The target is an ATP-binding protein from Thiohalocapsa.

Target sequence: MQRAEIDFTSDPDNTAWHGLIEQRLIPLARGAGFDELVLFGLQLALVEAVNNIIEHAYDMARGQPIAISGECAADALRYRLRDRGQPMPLPLPPGAPAAPDASGGRGWQIIRAGFPDVSYTRRDDINLLTLSRPVPEKP

Starting minibinder, 65 residues: EEDEKIEKLKELLELVVERGDKSLLSMAFRFIIKHGLEYIIYEVLDENPPKAPEFIKILEEVEKD

Here is the predicted structure of the unmutated complex.
């Protein structure tokens, strides 16, 4: 079972947490056999998902908890992002809307380009965003 | 194939440009420059003229690294 986990606090003025994603989370995806372009897309998607937490769930507040766990199963790569901020507006924006004036839609397009399967739940004041992608088929 | 990968990269960069986040732009530009594909940046910026001057400054900063 291949797994990874990071914990940090929100910081809208510092991108040090980008390094945690790159150094701790992306190696899990590399081990699953994704090529460099896909890995880059996954990295962008994870960073944008955290941007959403800082900007919207925490309204740019610093010092708020963020946790990301990753798991690579036989058929899927999955990351789960947890925060204690405001609930996410539902329904989740689609990845490719026909209405480009929705400013939040571009961020979700980035996320869904990396992870076609996105789900969100909220329980006990914890937001849980799950991003999933099928593992590449081996010959 | 290679053409399909280039098209996906262009689409992804267009999303990052429209998103407008400096850190995402820096990440994307670094990846593209690392792989010798700078022409893609200019093609996408040419398709988004109102944003180009701002984002060219970010590109210049990335190239100095």

All structures and outcomes described here are computed predictions, plausible but not checked by experiment.

The first variant carries Glu1Met at the binder's N-terminus, where the glutamate makes no lasting contact with the target. It ranks better than the starting design and becomes the best design so far. The methionine also stays clear of the target, so the contacts do not explain the gain.

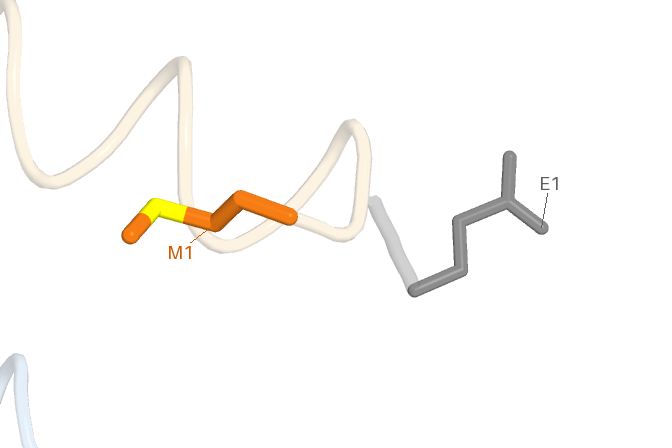
Glu1Met, with the old binder laid onto the new pose, the old side chain in gray and the new one in orange; target residues, blue in close-ups, are too distant to appear here. Dashes in these pictures mark polar contacts in a single prediction; the text goes by what most predictions agree on, which may be fewer bonds.

Ser23Glu alters a serine in binder helix 2 that only grazes the target's Thr15, His18 and Asn51. The ranking is about the same, and the mutation is not kept. The longer glutamate rests against Thr15 and His18, but any benefit from this closer fit may be offset by the cost of partly shielding a charge from water.

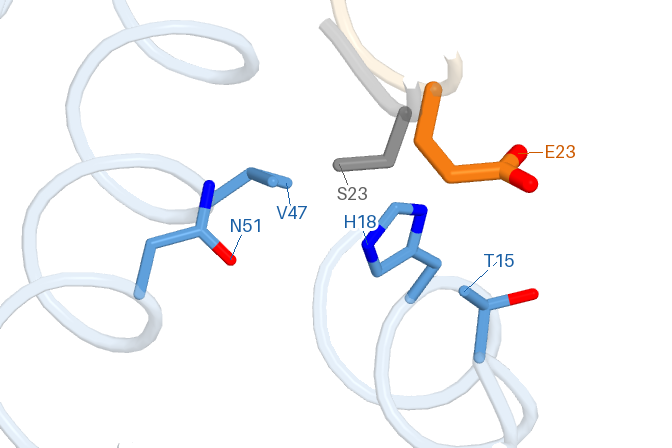
Ser23Glu beside target residues Thr15, His18, Val47 and Asn51.

Further along helix 2, Phe31Glu replaces a ring that lies against the target's Glu36, Leu37 and Phe40. This variant ranks far worse than the best design so far. The glutamate retains only the contact with Phe40 and brings its negative charge near the target's Glu22. The loss of nonpolar packing, together with repulsion between the acids, probably accounts for the large drop.

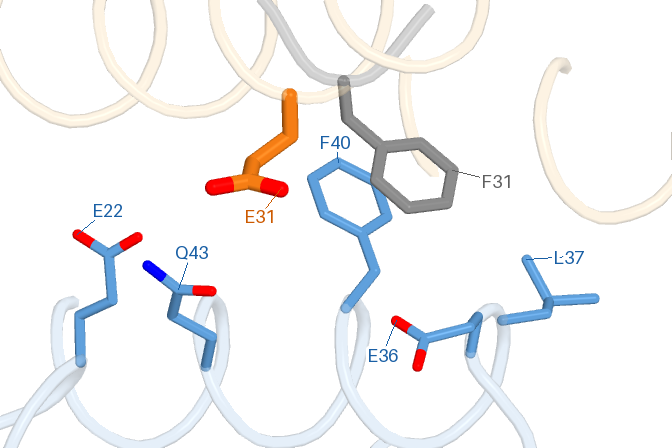
Phe31Glu with target residues Glu22, Glu36, Leu37, Phe40 and Gln43.

Glu11Tyr places an aromatic ring in binder helix 1, at a position with no stable target contact. The variant ranks about level, so Glu11 stays. The tyrosine does not engage the target either, although contacts shift elsewhere: binder Val16 meets target Leu44, binder Leu12 leaves target Phe40 and Leu44, and binder Ala28 also leaves Phe40. The contacts alone do not show why this rearrangement has so little effect.

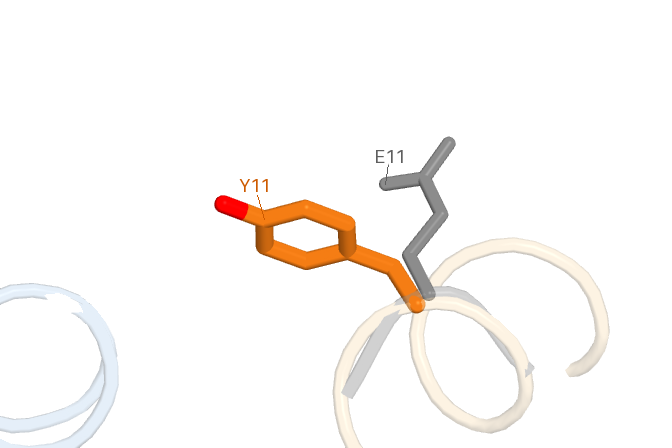
Glu11Tyr, with no target residue near enough to be drawn.

In helix 2, Ala28Val enlarges a small side chain that sits against the target's Phe40. There is no appreciable change in rank, and the alanine is retained. Valine reaches target Leu44 as well as Phe40, while binder Val16 picks up target Ile110 and binder Met27 picks up Phe40. The site seems to have room for a slightly larger nonpolar group without rewarding the added contact.

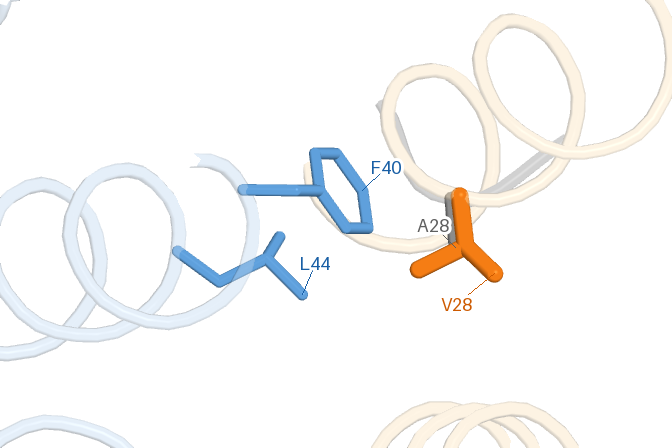
Ala28Val next to target residues Phe40 and Leu44.

Glu18Asn substitutes a shorter, neutral side chain for a helix 1 glutamate that lies along the target's Arg106 and forms a salt bridge with it. The result ranks better, and the best design so far now carries both Glu1Met and Glu18Asn. The asparagine merely brushes Arg106, and binder Val16 settles against target Leu44. An exposed salt bridge can be worth little because water already solvates both charges well, so giving it up may allow the helix to sit more favorably. The Val16 contact is not a sufficient explanation, however, since it also appears with Phe31Glu and Glu11Tyr.

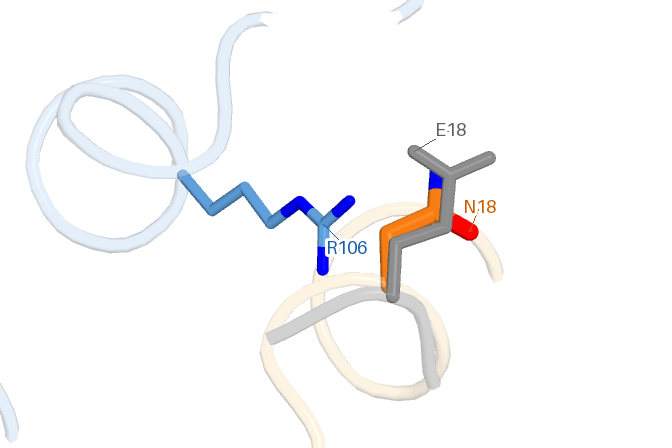
Glu18Asn and the target's Arg106.

Tyr39Phe removes the hydroxyl from a tyrosine in binder helix 3 that has no persistent contact with the target. It ranks worse and is set aside. The phenylalanine makes no such contact either, leaving the drop unexplained at the interface. One possibility is that the hydroxyl supports the binder's own fold.

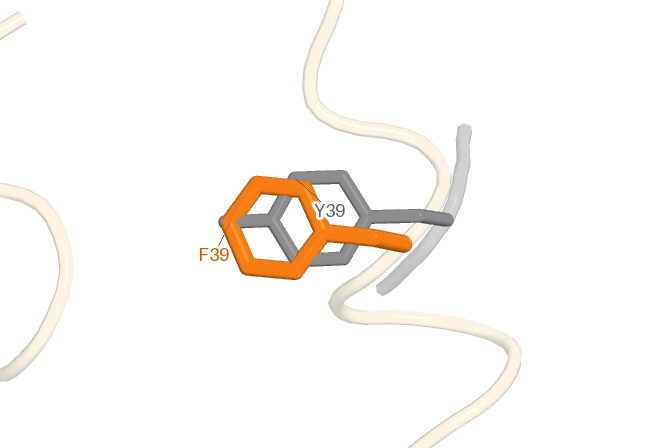
Tyr39Phe, with no target residue within drawing distance.

Near the start of helix 1, Lys5Gln neutralizes a lysine that, in the best design so far, forms a salt bridge with target Asp35 and leans on target Leu37. The two designs rank about equally, and Lys5 remains. Glutamine loses the salt bridge but still lies against Leu37, which suggests that the charge pair adds little to the predicted binding.

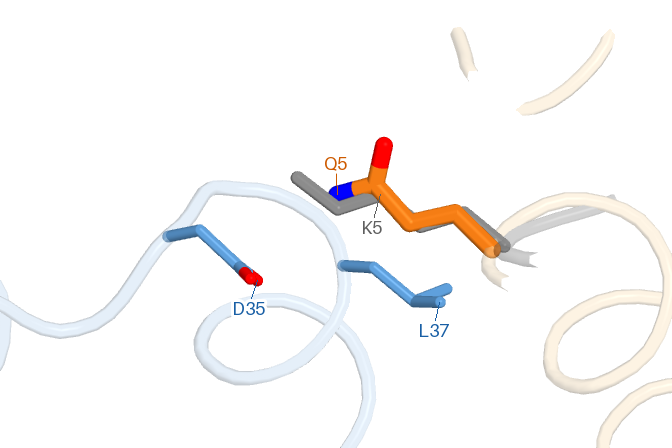
Lys5Gln with target residues Asp35 and Leu37.

Val16Thr exchanges a methyl group for a hydroxyl on a helix 1 residue that touches the target's Leu44. This mutation ranks worse. Threonine preserves the Leu44 contact, and binder Lys8 now reaches target Leu37. Because valine and threonine are so similar in shape, polarity is the likely cause: a hydroxyl placed against a leucine side chain gives up some water and receives no hydrogen bond from it in return.

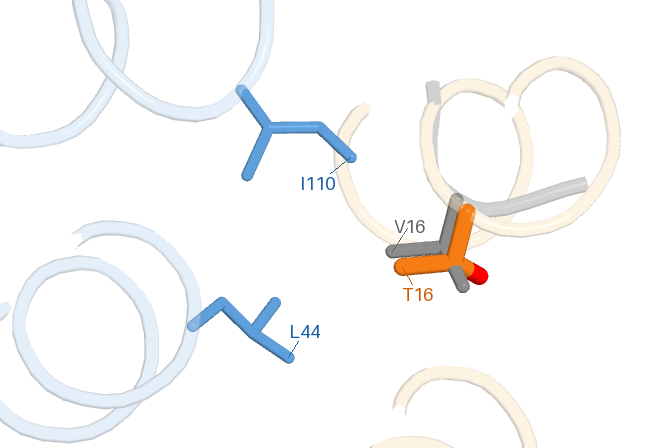
Val16Thr near target residues Leu44 and Ile110.

In the loop between binder helices 1 and 2, Asp21Pro replaces an aspartate that sits near the like charge of target Glu55. The variant ranks worse than the best design so far. Proline removes that pairing and makes no stable target contact, while binder Leu24 loses touch with target Glu48. Proline restricts the backbone and lacks an amide hydrogen, so it may distort the turn into helix 2 at a cost greater than any relief from repulsion.

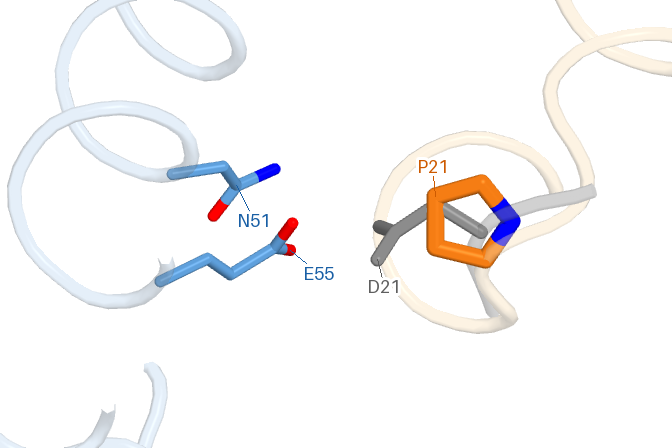
Asp21Pro with target residues Asn51 and Glu55.

Leu12Arg introduces a long, positively charged side chain in helix 1, where leucine nestles against the target's Phe40 and Leu44. The design ranks worse for it. Arginine keeps Leu44 and extends to target Ala113, touching it and donating a hydrogen bond to its backbone, but it no longer covers Phe40. The new hydrogen bond apparently does not compensate for replacing a well-fitted nonpolar group with a charged one.

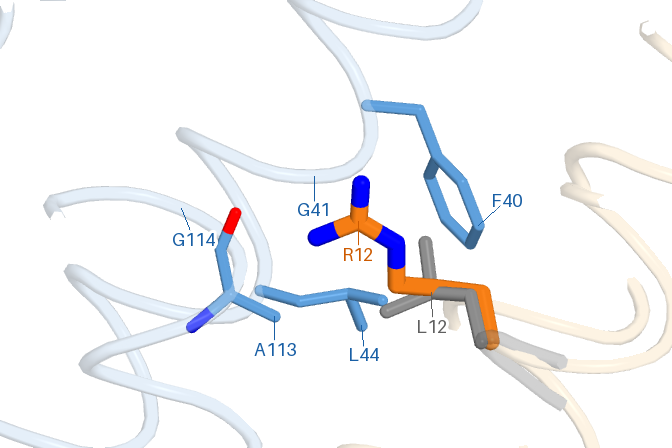
Leu12Arg among target residues Phe40, Gly41, Leu44, Ala113 and Gly114.

Glu63Gln removes a negative charge from binder helix 4, at a residue that does not engage the target. Its rank is essentially unchanged, and it is not carried forward. The glutamine likewise stays out of the interface, so the charge at this position probably matters little.

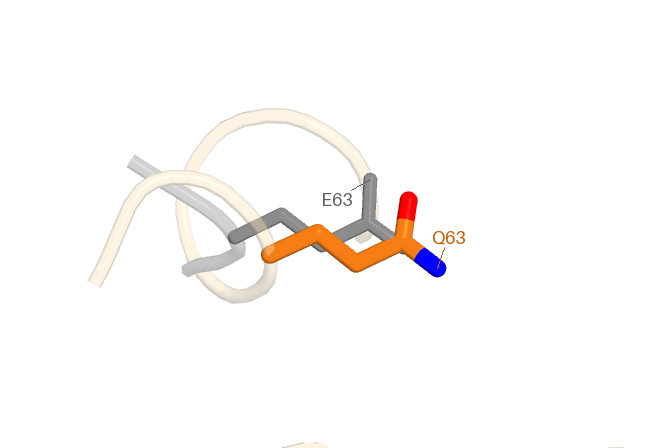
Glu63Gln, with no target residue close enough to show.

Also in helix 4, Ile56Arg puts a charged side chain in place of a nonpolar one that lacks any regular target contact. This variant ranks about the same as the best design so far, which keeps Ile56. Arginine finds no partner on the target, and the model appears to tolerate a considerable change in chemistry at this site.

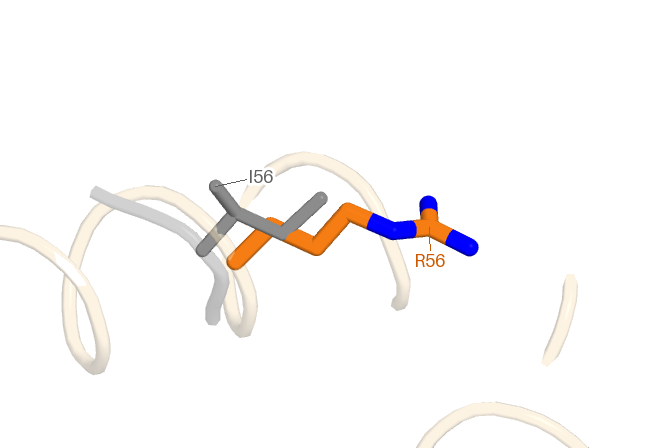
Ile56Arg, too far from the target for any of its residues to be drawn.

Leu12Glu places an acid at the helix 1 position where leucine contacts target Phe40 and Leu44. It ranks worse. Glutamate holds on to Leu44 but loses Phe40, and binder Met27 gains a contact with target His18. Since arginine and glutamate both lower the rank, the loss of leucine's nonpolar fit is a more likely cause than the sign of the charge.

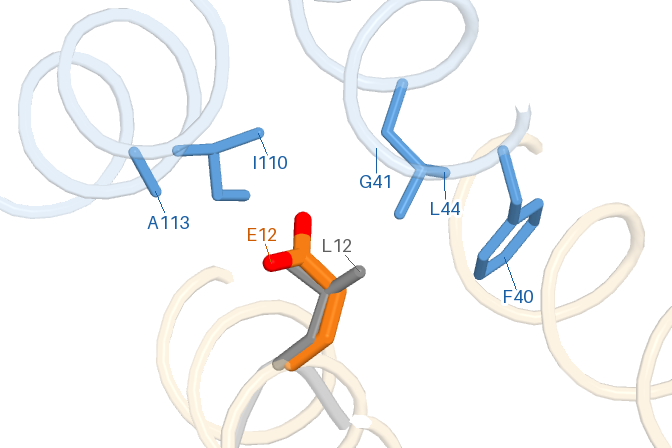
Leu12Glu among target residues Phe40, Gly41, Leu44, Ile110 and Ala113.

With Leu12His, a polar aromatic ring takes the place of the same leucine against target Phe40 and Leu44. This variant also ranks worse, and Leu12 is retained. Histidine keeps Phe40 but gives up Leu44, while binder Lys8 comes to rest on target Leu37. Arginine, glutamate and histidine are all more polar than leucine, and none spans both Phe40 and Leu44, which suggests that the position needs a nonpolar side chain able to bridge them.

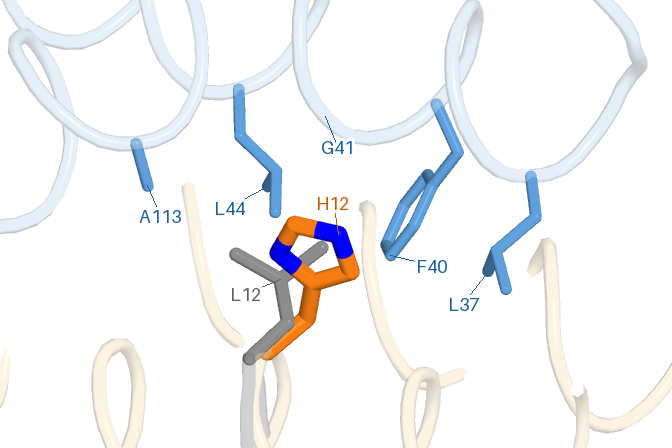
Leu12His among target residues Leu37, Phe40, Gly41, Leu44 and Ala113.

Met27Ser shortens a helix 2 side chain that stretches across the target's Gln43, Leu44 and Val47. The variant ranks far worse and is discarded. Serine makes only glancing contact with target Phe40, Gln43 and Leu44. Helix 1 is affected too, as binder Leu15 parts from target Ile110 and binder Val16 from target Leu44. Methionine probably fills a central space that a small polar residue cannot, and in doing so helps to seat both helices.

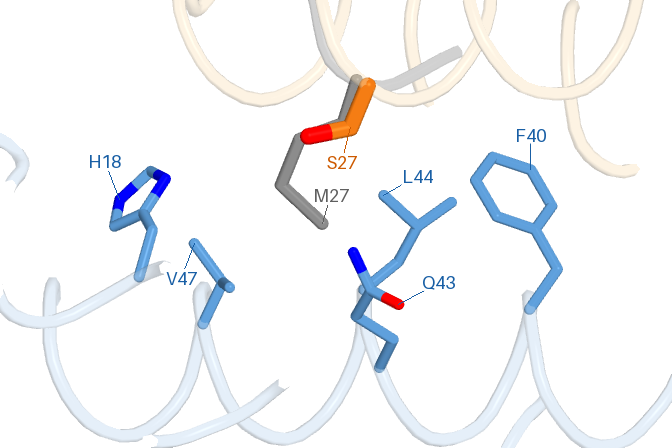
Met27Ser with target residues His18, Phe40, Gln43, Leu44 and Val47.

The best design overall combines Glu1Met and Glu18Asn. It ranks far better than the starting design, and its interface is predicted with confidence.

Final sequence: MEDEKIEKLKELLELVVNRGDKSLLSMAFRFIIKHGLEYIIYEVLDENPPKAPEFIKILEEVEKD

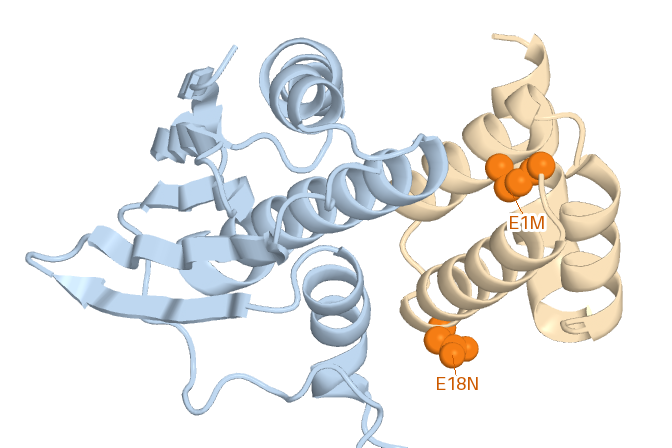
The whole final complex, with the target in pale blue, the binder in pale orange and the side chains changed by Glu1Met and Glu18Asn as orange spheres.

The predictions favor a binder that covers the nonpolar helical face formed by the target's Leu37, Phe40, Leu44 and Val47. On binder helix 2, this calls for a long nonpolar side chain at Met27 and a large hydrophobic one at Phe31, the positions where mutation costs most. On helix 1, Leu12 does best as an aliphatic residue spanning target Phe40 and Leu44, and Val16 is preferred to its polar counterpart. Binder Ala28 can be alanine or valine. Binder Leu9, Leu15 and Leu24 extend the packing, and Arg19 forms salt bridges with target Glu48 and Glu55, although no variant tests these positions.

Around this core, the predictions place less value on the charge pairs tested. Binder position 18 does better with a neutral asparagine than with a glutamate paired to target Arg106, and position 5 accepts lysine or glutamine. Away from the interface, binder Met1 and Tyr39 are favored for reasons the contacts do not reveal. The changes to avoid, according to the model, are proline at binder loop position 21 and polar or charged replacements at positions 12, 16, 27 and 31, especially a small residue at 27 or an acid at 31 near the target's Glu22.